The starting design was a 92-residue helical minibinder, set against a YlxR family protein from a Clostridiaceae bacterium.

Starting design: QRFANMTAEERFDYFMDNIAPKYPKFDGETAQAFMILAEYLEKNGLLKYYSEDDVIEFLNFFEDYREENGYDLSEEEIREVVEEFVRRKLAQ

Target, possibly one domain of the full protein: MIKRQPLRMCVCCRERDEQRNLMRFVVSDGEVVPDPTGRAPGRGAYVCGKPECLEAVLKKRRLGQALKAGQGEAVEKAIAALQQAKE

The predicted pose of the binder on its target:
């Protein structure tokens, strides 16, 4: 059997997936920032790449809610990049 | 209030919109722990007995656990914490 990574939950849709399949975000100086390595210290939250989930990050400020932090340009850039990678 | 009458999606949205703002030490693992608690309670017919205050009590219990045992828990570890909390509530 193939060894699985720990399951994490997308804070937008509640679906669980392997950590490698999700985008991790952390807090830096009171603001939410992406953690592309998955190794940044501190509290984190995860988002899957589904269009409705990426939209919910922006519309509902799901990452700011989940991390008790400001949500601004760093998140907008990360989400825009993921939306453009859609093919 | 009355989580038993909600769908899973409604419970999560209610939690994120109404409970999470009241709880200062929150992250994505806390949100996952809530969903695991709600799933466990529903499976066991207990959800109707849990108020918003009981959920906040769980969040405190979960944070105390993480402070002593570490963050970044597996889903199995989170289930164990949920089960222990529910066991303690029933013993009260």
């Amino acid at each position: 059997m193939i060894k699985r990574q720990p399951l994490r939950m997308c804070v937008c849709c509640r679906e669980r997936d392997e950590q490698r399949n999700l985008m991790r975000f952390v807090v830096s100086d009171g603001e939410v920032v992406p953690d592309p390595t998955g190794r940044a210290p501190g509290r984190g939250a995860y988002v899957c790449g589904k269009p409705e989930c990426l939209e919910a990050v922006l519309k509902k400020r799901r990452l700011g809610q989940a991390l008790k932090a400001g949500q601004g340009e760093a998140v907008e850039k990360a989400i825009a990049a993921l939306q453009q990678a859609k093919e | 209030q009355r989580f038993a009458n909600m769908t899973a999606e409604e419970r999560f949205d209610y939690f994120m919109d109404n409970i999470a703002p009241k709880y200062p030490k929150f992250d994505g693992e806390t949100a996952q722990a809530f969903m695991i608690l709600a799933e466990y309670l529903e499976k066991n017919g207990l959800l109707k007995y849990y108020s918003e205050d009981d959920v906040i009590e769980f969040l405190n219990f979960f944070e105390d656990y993480r402070e002593e045992n570490g963050y970044d828990l597996s889903e199995e570890e989170i289930r164990e914490v949920v089960e222990e909390f529910v066991r303690r509530k029933l013993a009260q």

The binder's first helix lay against the target's Met9, Val11 and Arg14 and a helical stretch bearing Arg62, Gln65 and Ala66. The following loop met the target's Lys68 and Arg43, and the second helix crossed its Gly44 and Leu7 to Met9. Acidic side chains on the later helices reached the target's Arg43 and Arg16. All structures and changes in binding described here were predicted, and none was measured. Each variant carried mutations in the binder and was compared with the working design, the best one up to that point.

Lysine in place of Glu75, in the fourth helix, had a large negative predicted effect. The glutamate had rested against the target's Arg16 and formed a salt bridge with it, whereas the variant could not be placed reliably on the target. Reversing the charge probably turned attraction into repulsion.

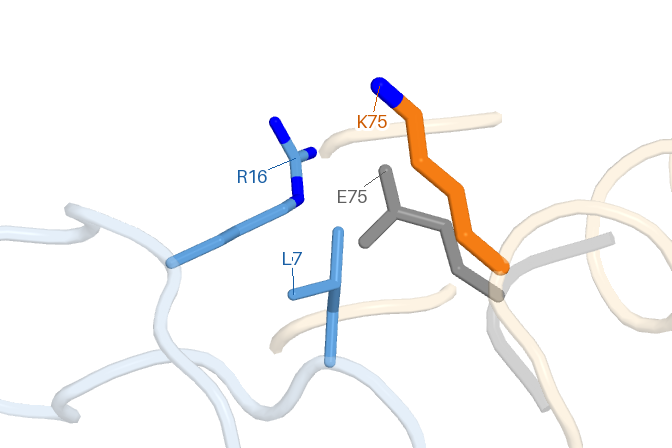
Lysine in place of Glu75 near the target's Leu7 and Arg16, with the old side chain gray, the new one orange and target residues blue. The close-ups each come from a single predicted structure, whose polar contacts are dashed; the text goes by what most predictions agree on, which may be fewer bonds.

Glutamine in place of Glu39, in the second helix, came out behind in the prediction. The salt bridge to the target's Arg16 gave way to a glancing contact, and the binder's Glu75 no longer packed against that arginine. The neutral amide may have unsettled the arrangement around Arg16.

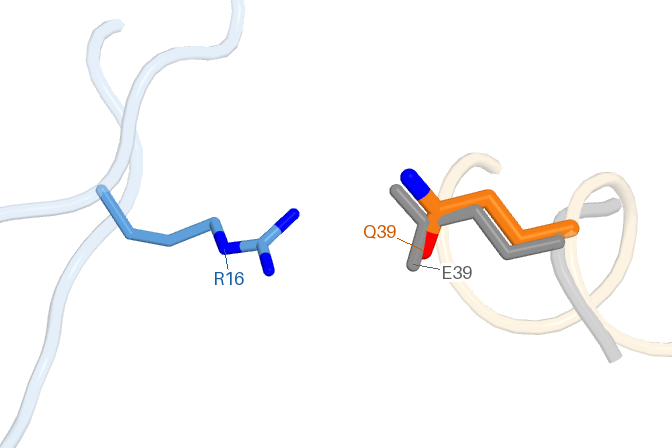
Glutamine in place of Glu39, with the target's Arg16.

Serine in place of Gly28, at the start of the second helix, was predicted to weaken binding greatly. It kept the backbone hydrogen bond to the target's Gly44 and added hydrogen bonds to the backbone of Met9 and Tyr46. However, the binder's Met16, Phe26 and Gln32 each lost some packing. Where two backbones approach this closely, even a small side chain may push the surrounding surfaces apart.

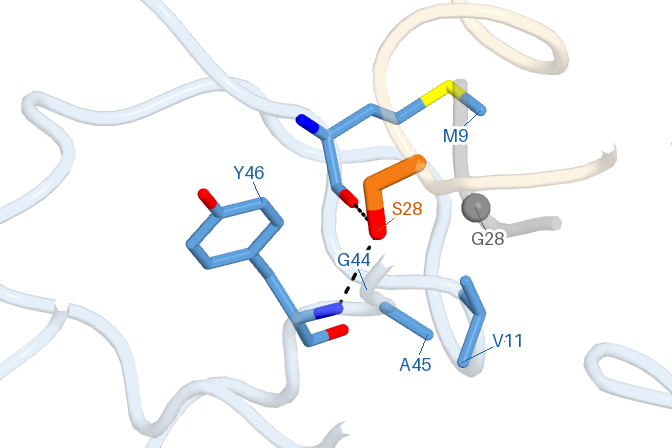
Serine in place of Gly28 among the target's Met9, Val11, Gly44, Ala45 and Tyr46.

Serine in place of Tyr23, together with aspartate in place of Glu39, was favored by the calculation and became the working design. Loop position 23 still bonded to the target's Lys68 through its backbone, which needed no aromatic ring. Asp39 only grazed the target's Arg16, and the binder's Arg79 no longer sat near that like charge. Glutamine at 39 had also lost the salt bridge and relieved this repulsion, so those changes do not explain the gain, and neither mutation can be credited alone.

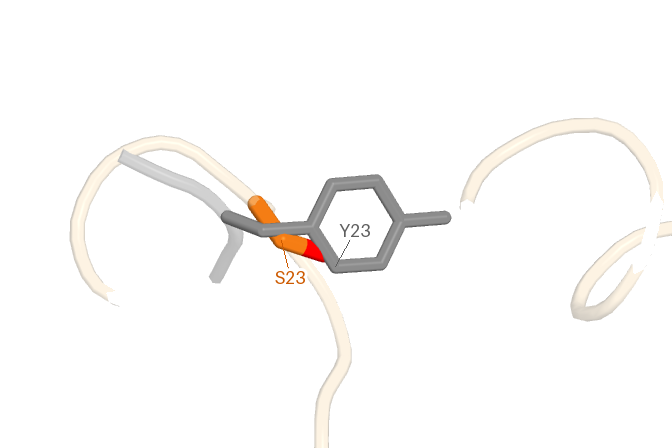
Serine in place of Tyr23, with no target residue close enough to be drawn.

With aspartate in place of Glu75, the modelled interaction got much weaker. The salt bridge to the target's Arg16 survived, packing shifted from Arg16 to Leu7, and the binder's Asp72 gained a salt bridge to the target's Arg8. These contacts hardly account for so large a loss, but the result suggests that glutamate's length mattered as well as its charge.

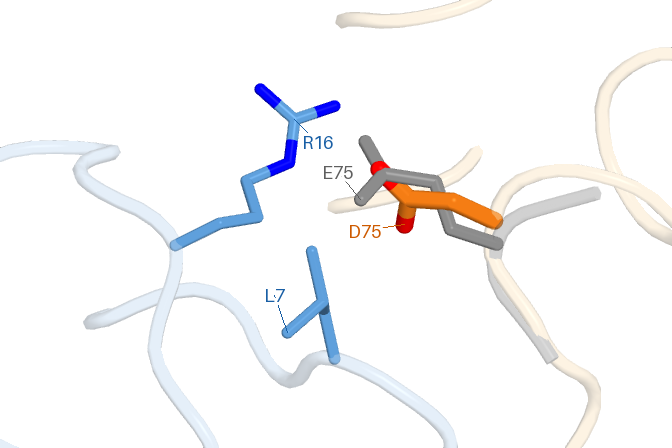
Aspartate in place of Glu75, with the target's Leu7 and Arg16.

Methionine in place of Phe26, in the loop after the first helix, came out ahead in the prediction and was carried forward alongside Ser23 and Asp39. Like the ring, it packed against the target's Ala66 and Lys68, although the binder's Ala20 lost its backbone hydrogen bond to Lys68. A flexible hydrophobic chain may fit this surface more easily than a rigid ring.

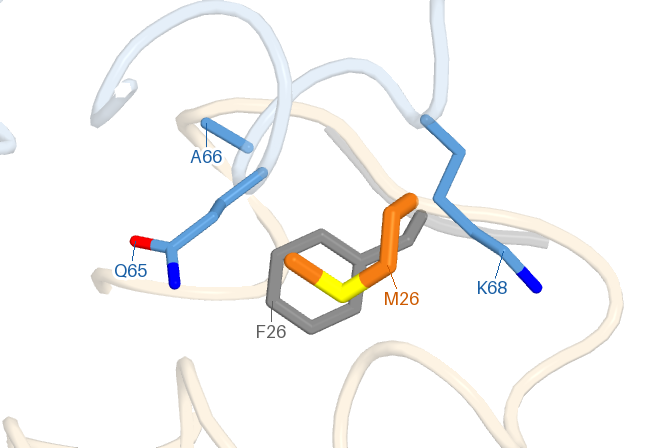
Methionine in place of Phe26 beside the target's Gln65, Ala66 and Lys68.

Leucine in place of Ala31 and tyrosine in place of Ile36, both in the second helix, were strongly disfavored by the calculation. Both original residues had been marginal to the interface. Leu31 now packed against the target's Met9 and Val11, and Tyr36 lay against Arg16 and hydrogen-bonded to it. Meanwhile, the binder's Phe12 lost its packing with the target's Met9, and Gln32 with Arg8. The added bulk may have displaced better contacts than it made.

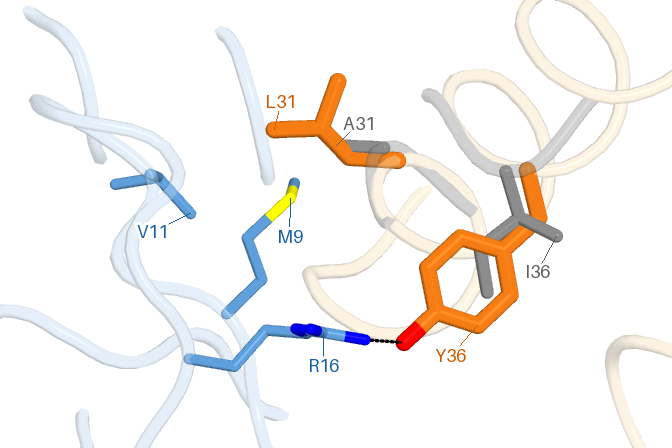
Leucine in place of Ala31 and tyrosine in place of Ile36, with the target's Met9, Val11 and Arg16.

Proline in place of Ile36, with threonine in place of Asp72, fell far behind in the prediction. Ile36 had only brushed the target's Arg16, and the backbone of loop residue Asp72 had bonded to its Arg8. No dependable binding arrangement emerged for the variant. Proline tends to disrupt helices, making it a plausible cause, though it was not tested alone.

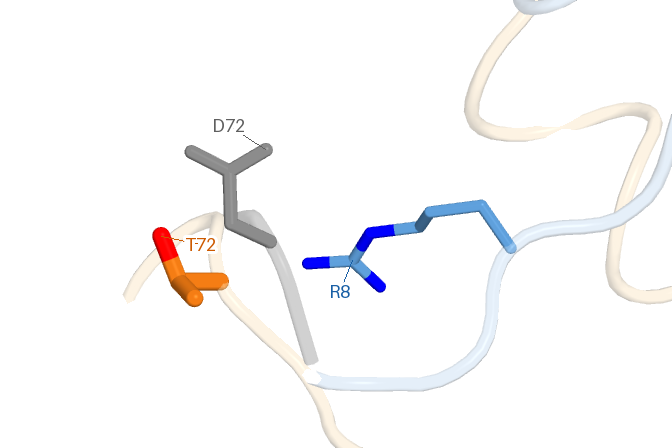
Threonine in place of Asp72 near the target's Arg8, with the variant laid onto the earlier design's pose.

Tyrosine in place of Asp13 and tryptophan in place of Met16, both in the first helix, left predicted binding about the same. Tyr13 gave up the salt bridge to the target's Arg62. Trp16 kept methionine's packing against the target's Arg62, Gln65 and Ala66 and also reached Val11, which the binder's Phe12 relinquished. The binder's Glu9 gained a salt bridge to the target's Arg14. Gains and losses may have cancelled, and the pair was not kept.

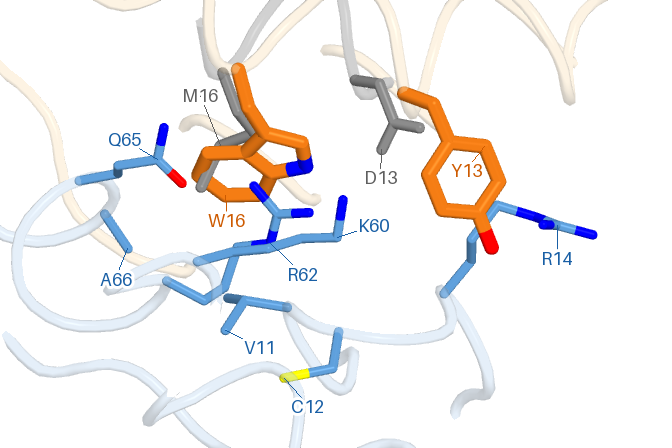
Tyrosine in place of Asp13 and tryptophan in place of Met16, with target residues including Val11, Arg14, Arg62, Gln65 and Ala66.

For tyrosine in place of Gly28 combined with valine in place of Glu75, the predicted effect was strongly negative. The model found no trustworthy placement. Valine could not replace the salt bridge to the target's Arg16, and a ring would probably crowd the backbone contact with its Gly44. Both positions had already proved sensitive, so either mutation might have sufficed.

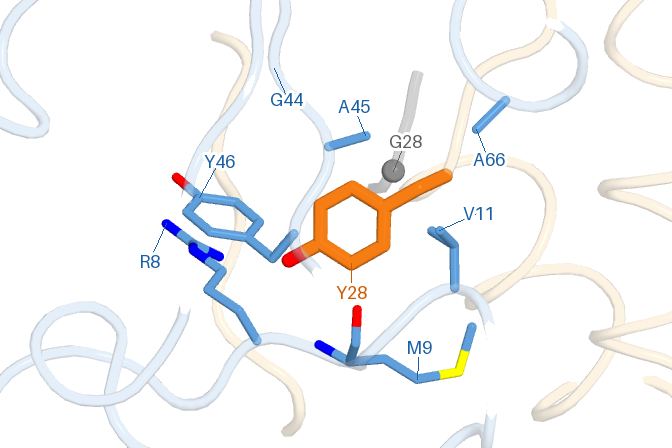
Tyrosine in place of Gly28 near the target's Met9, Gly44, Tyr46 and Ala66, with the variant laid onto the earlier design's pose.

Isoleucine in place of Phe12, with tryptophan in place of Leu73, made the modelled interaction far weaker. Phe12, in the first helix, had covered the target's Met9, Val11 and Arg14, while loop residue Leu73 had bonded to Arg8 through its backbone. The variant's position on the target was uncertain. Losing the broad ring may have hurt, but so may the added bulk in the loop.

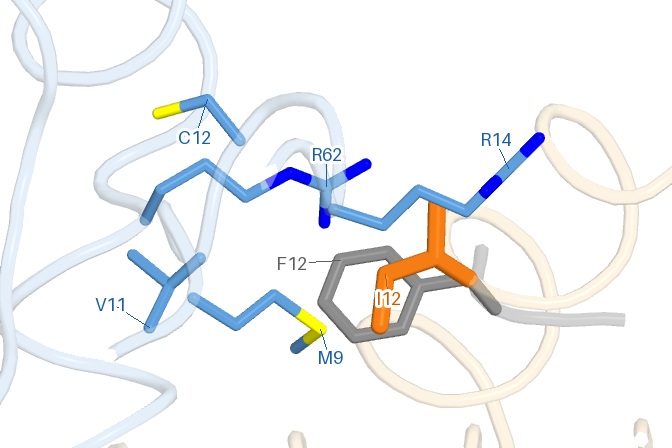
Isoleucine in place of Phe12 among the target's Met9, Val11, Cys12, Arg14 and Arg62.

Aspartate in place of Ala20, late in the first helix, was predicted to weaken binding. Alanine had lightly touched the target's Lys68, and aspartate found no lasting partner. The binder's Asp13 switched its salt bridge from the target's Arg62 to Arg14, while Met16 and Asp17 lost contact with the target's Gln65. The helix appears to have shifted, at a net cost.

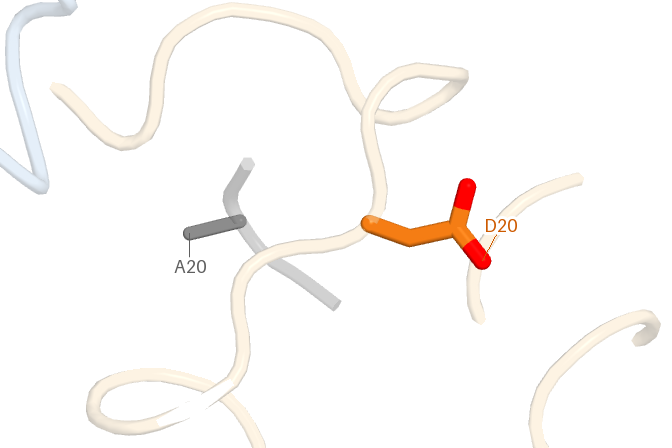
Aspartate in place of Ala20, with the old binder laid onto the new pose and no target residue close enough to be drawn.

Serine in place of Met16 and glutamate in place of Asp27 together had a large negative predicted effect. Met16 had packed against the target's Arg62, Gln65 and Ala66, and loop residue Asp27 had made a salt bridge to Arg43 and a backbone hydrogen bond to Ala66. The variant did not dock convincingly. Serine probably left a gap, and the longer acid may have fitted the loop poorly.

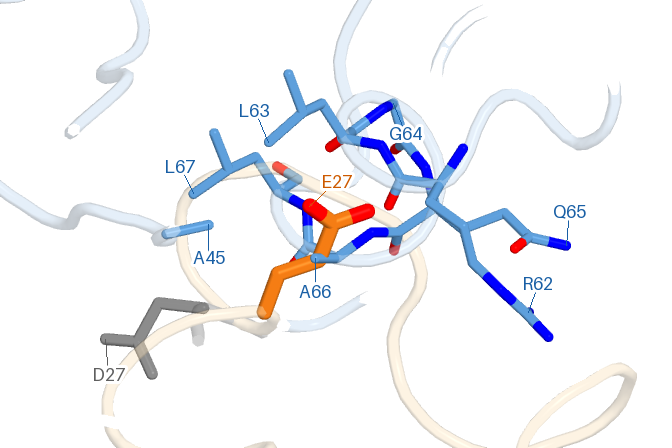
Glutamate in place of Asp27 near the target's Ala45 and Arg62 through Leu67, with the variant laid onto the earlier design's pose.

Phenylalanine in place of both Ile36 and Glu63 was disfavored by the calculation. Phe36 touched the target's Arg16 as lightly as isoleucine had. Phe63, in the third helix, lost the salt bridge to the target's Arg43 and made no steady contact instead, and the binder's Met26 came away from the target's Lys68. Neither ring seems to have found a useful surface.

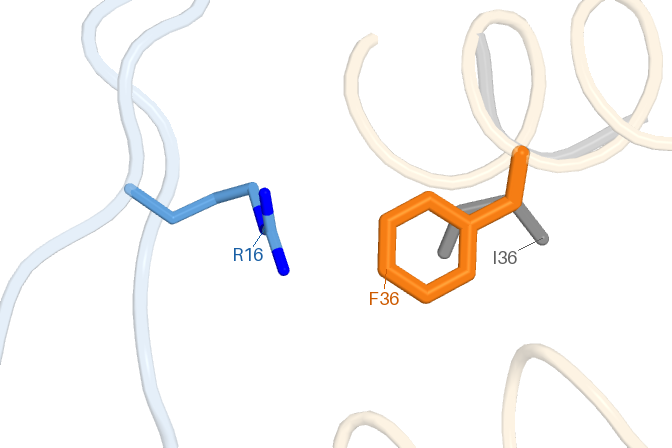
Phenylalanine in place of Ile36, with the target's Arg16.

Serine in place of Asp72 was essentially neutral in the prediction and was not adopted. A hydrogen bond from serine to the target's Arg8 replaced the earlier backbone bond, and the binder's Tyr71 gained packing against the target's Arg43. A negative charge seemed unnecessary here.

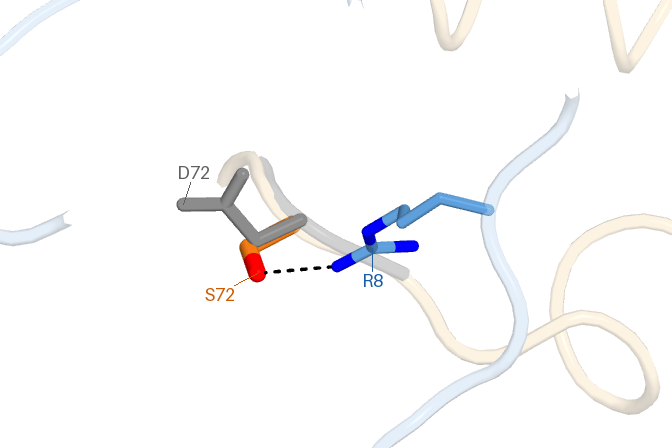
Serine in place of Asp72, with the target's Arg8.

Arginine in place of Asp72 also made little difference to predicted binding, and the working design stood. It kept the backbone bond to the target's Arg8 and added hydrogen bonds to Gln19 and the backbone of Gly38 and Ala40. It also brought positive charge near the target's Arg8 and Arg24, which may have offset those gains.

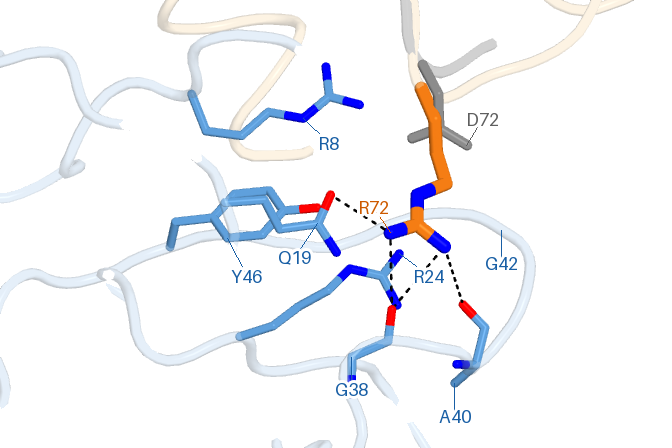
Arginine in place of Asp72, with target residues including Arg8, Gln19, Arg24, Gly38 and Ala40.

With aspartate in place of Glu63, the modelled interaction was roughly unchanged, and glutamate was retained. The shorter acid lost the salt bridge to the target's Arg43, while the binder's Tyr71 gained packing there. This bridge appeared dispensable, perhaps because the binder's Asp27 also paired with Arg43.

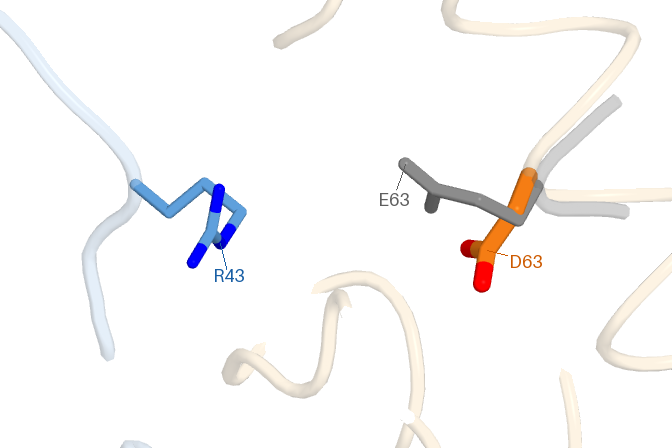
Aspartate in place of Glu63, with the target's Arg43.

Methionine in place of Phe12, with asparagine in place of Arg66, came out far behind in the prediction. The pair removed the ring covering the target's Met9, Val11 and Arg14, along with a third-helix positive charge near its Arg43, and yielded no reliable complex. Easing repulsion would ordinarily help, so suspicion falls on the lost ring, though Arg66 may have supported the binder's fold.

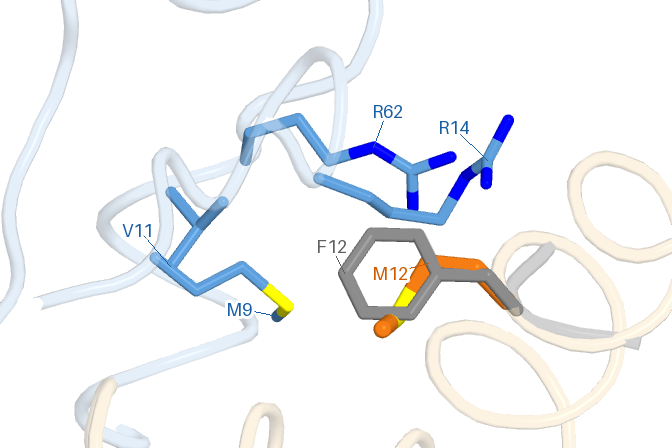
Methionine in place of Phe12 near the target's Met9, Val11, Arg14 and Arg62, with the variant laid onto the earlier design's pose.

Tyrosine in place of Met16 and leucine in place of Ala20 were predicted to weaken binding sharply. Tyr16 kept methionine's packing partners and bonded to the backbone of the target's Val11, while Leu20 packed against Gln65 and made a backbone bond to Lys68. However, the binder's Asp17 and Pro21 lost their hydrogen bonds to those last two target residues. Tryptophan at 16 had been tolerated in another pairing, so bulk there alone is an unlikely explanation, but enlarging both positions may have crowded the helix.

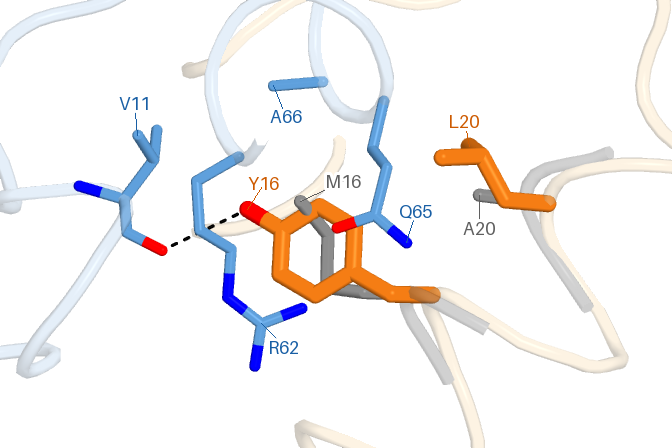
Tyrosine in place of Met16 and leucine in place of Ala20, with the target's Val11, Arg62, Gln65 and Ala66.

The best design overall carried serine in place of Tyr23, methionine in place of Phe26 and aspartate in place of Glu39. It came out far ahead of the starting design in the prediction, with a confidently modelled interface.

Final design: QRFANMTAEERFDYFMDNIAPKSPKMDGETAQAFMILADYLEKNGLLKYYSEDDVIEFLNFFEDYREENGYDLSEEEIREVVEEFVRRKLAQ

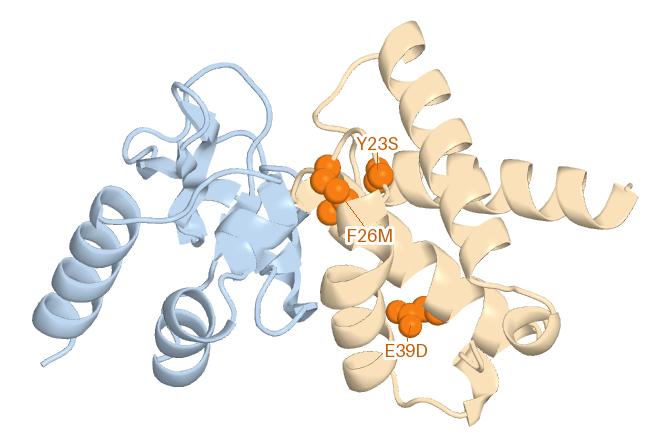
The whole final complex, with the target pale blue, the binder pale orange and the side chains that differ from the start as orange spheres.

For this target, the predictions favor a closely fitted hydrophobic center with acids facing the surrounding arginines. The clearest preferences in the binder are glycine at 28, against the target's Gly44, glutamate at 75, against its Arg16, and methionine over phenylalanine at 26, against its Ala66 and Lys68. Paired mutations suggest, less firmly, keeping phenylalanine at 12 over the target's Met9 and Val11, a sizeable hydrophobic residue at 16 against its Arg62 to Ala66 stretch, and aspartate at 27 beside its Arg43. Ser23 and Asp39 are favored as a pair, while position 72 accepts varied polar residues and 63 accepts either acid. The calculations argue against a side chain at 28, shortening or reversing the charge of Glu75, and replacing Ala20 with an acid. They also discourage added bulk at 31 and 36 together, or at 16 and 20 together, where new contacts came at the expense of existing ones.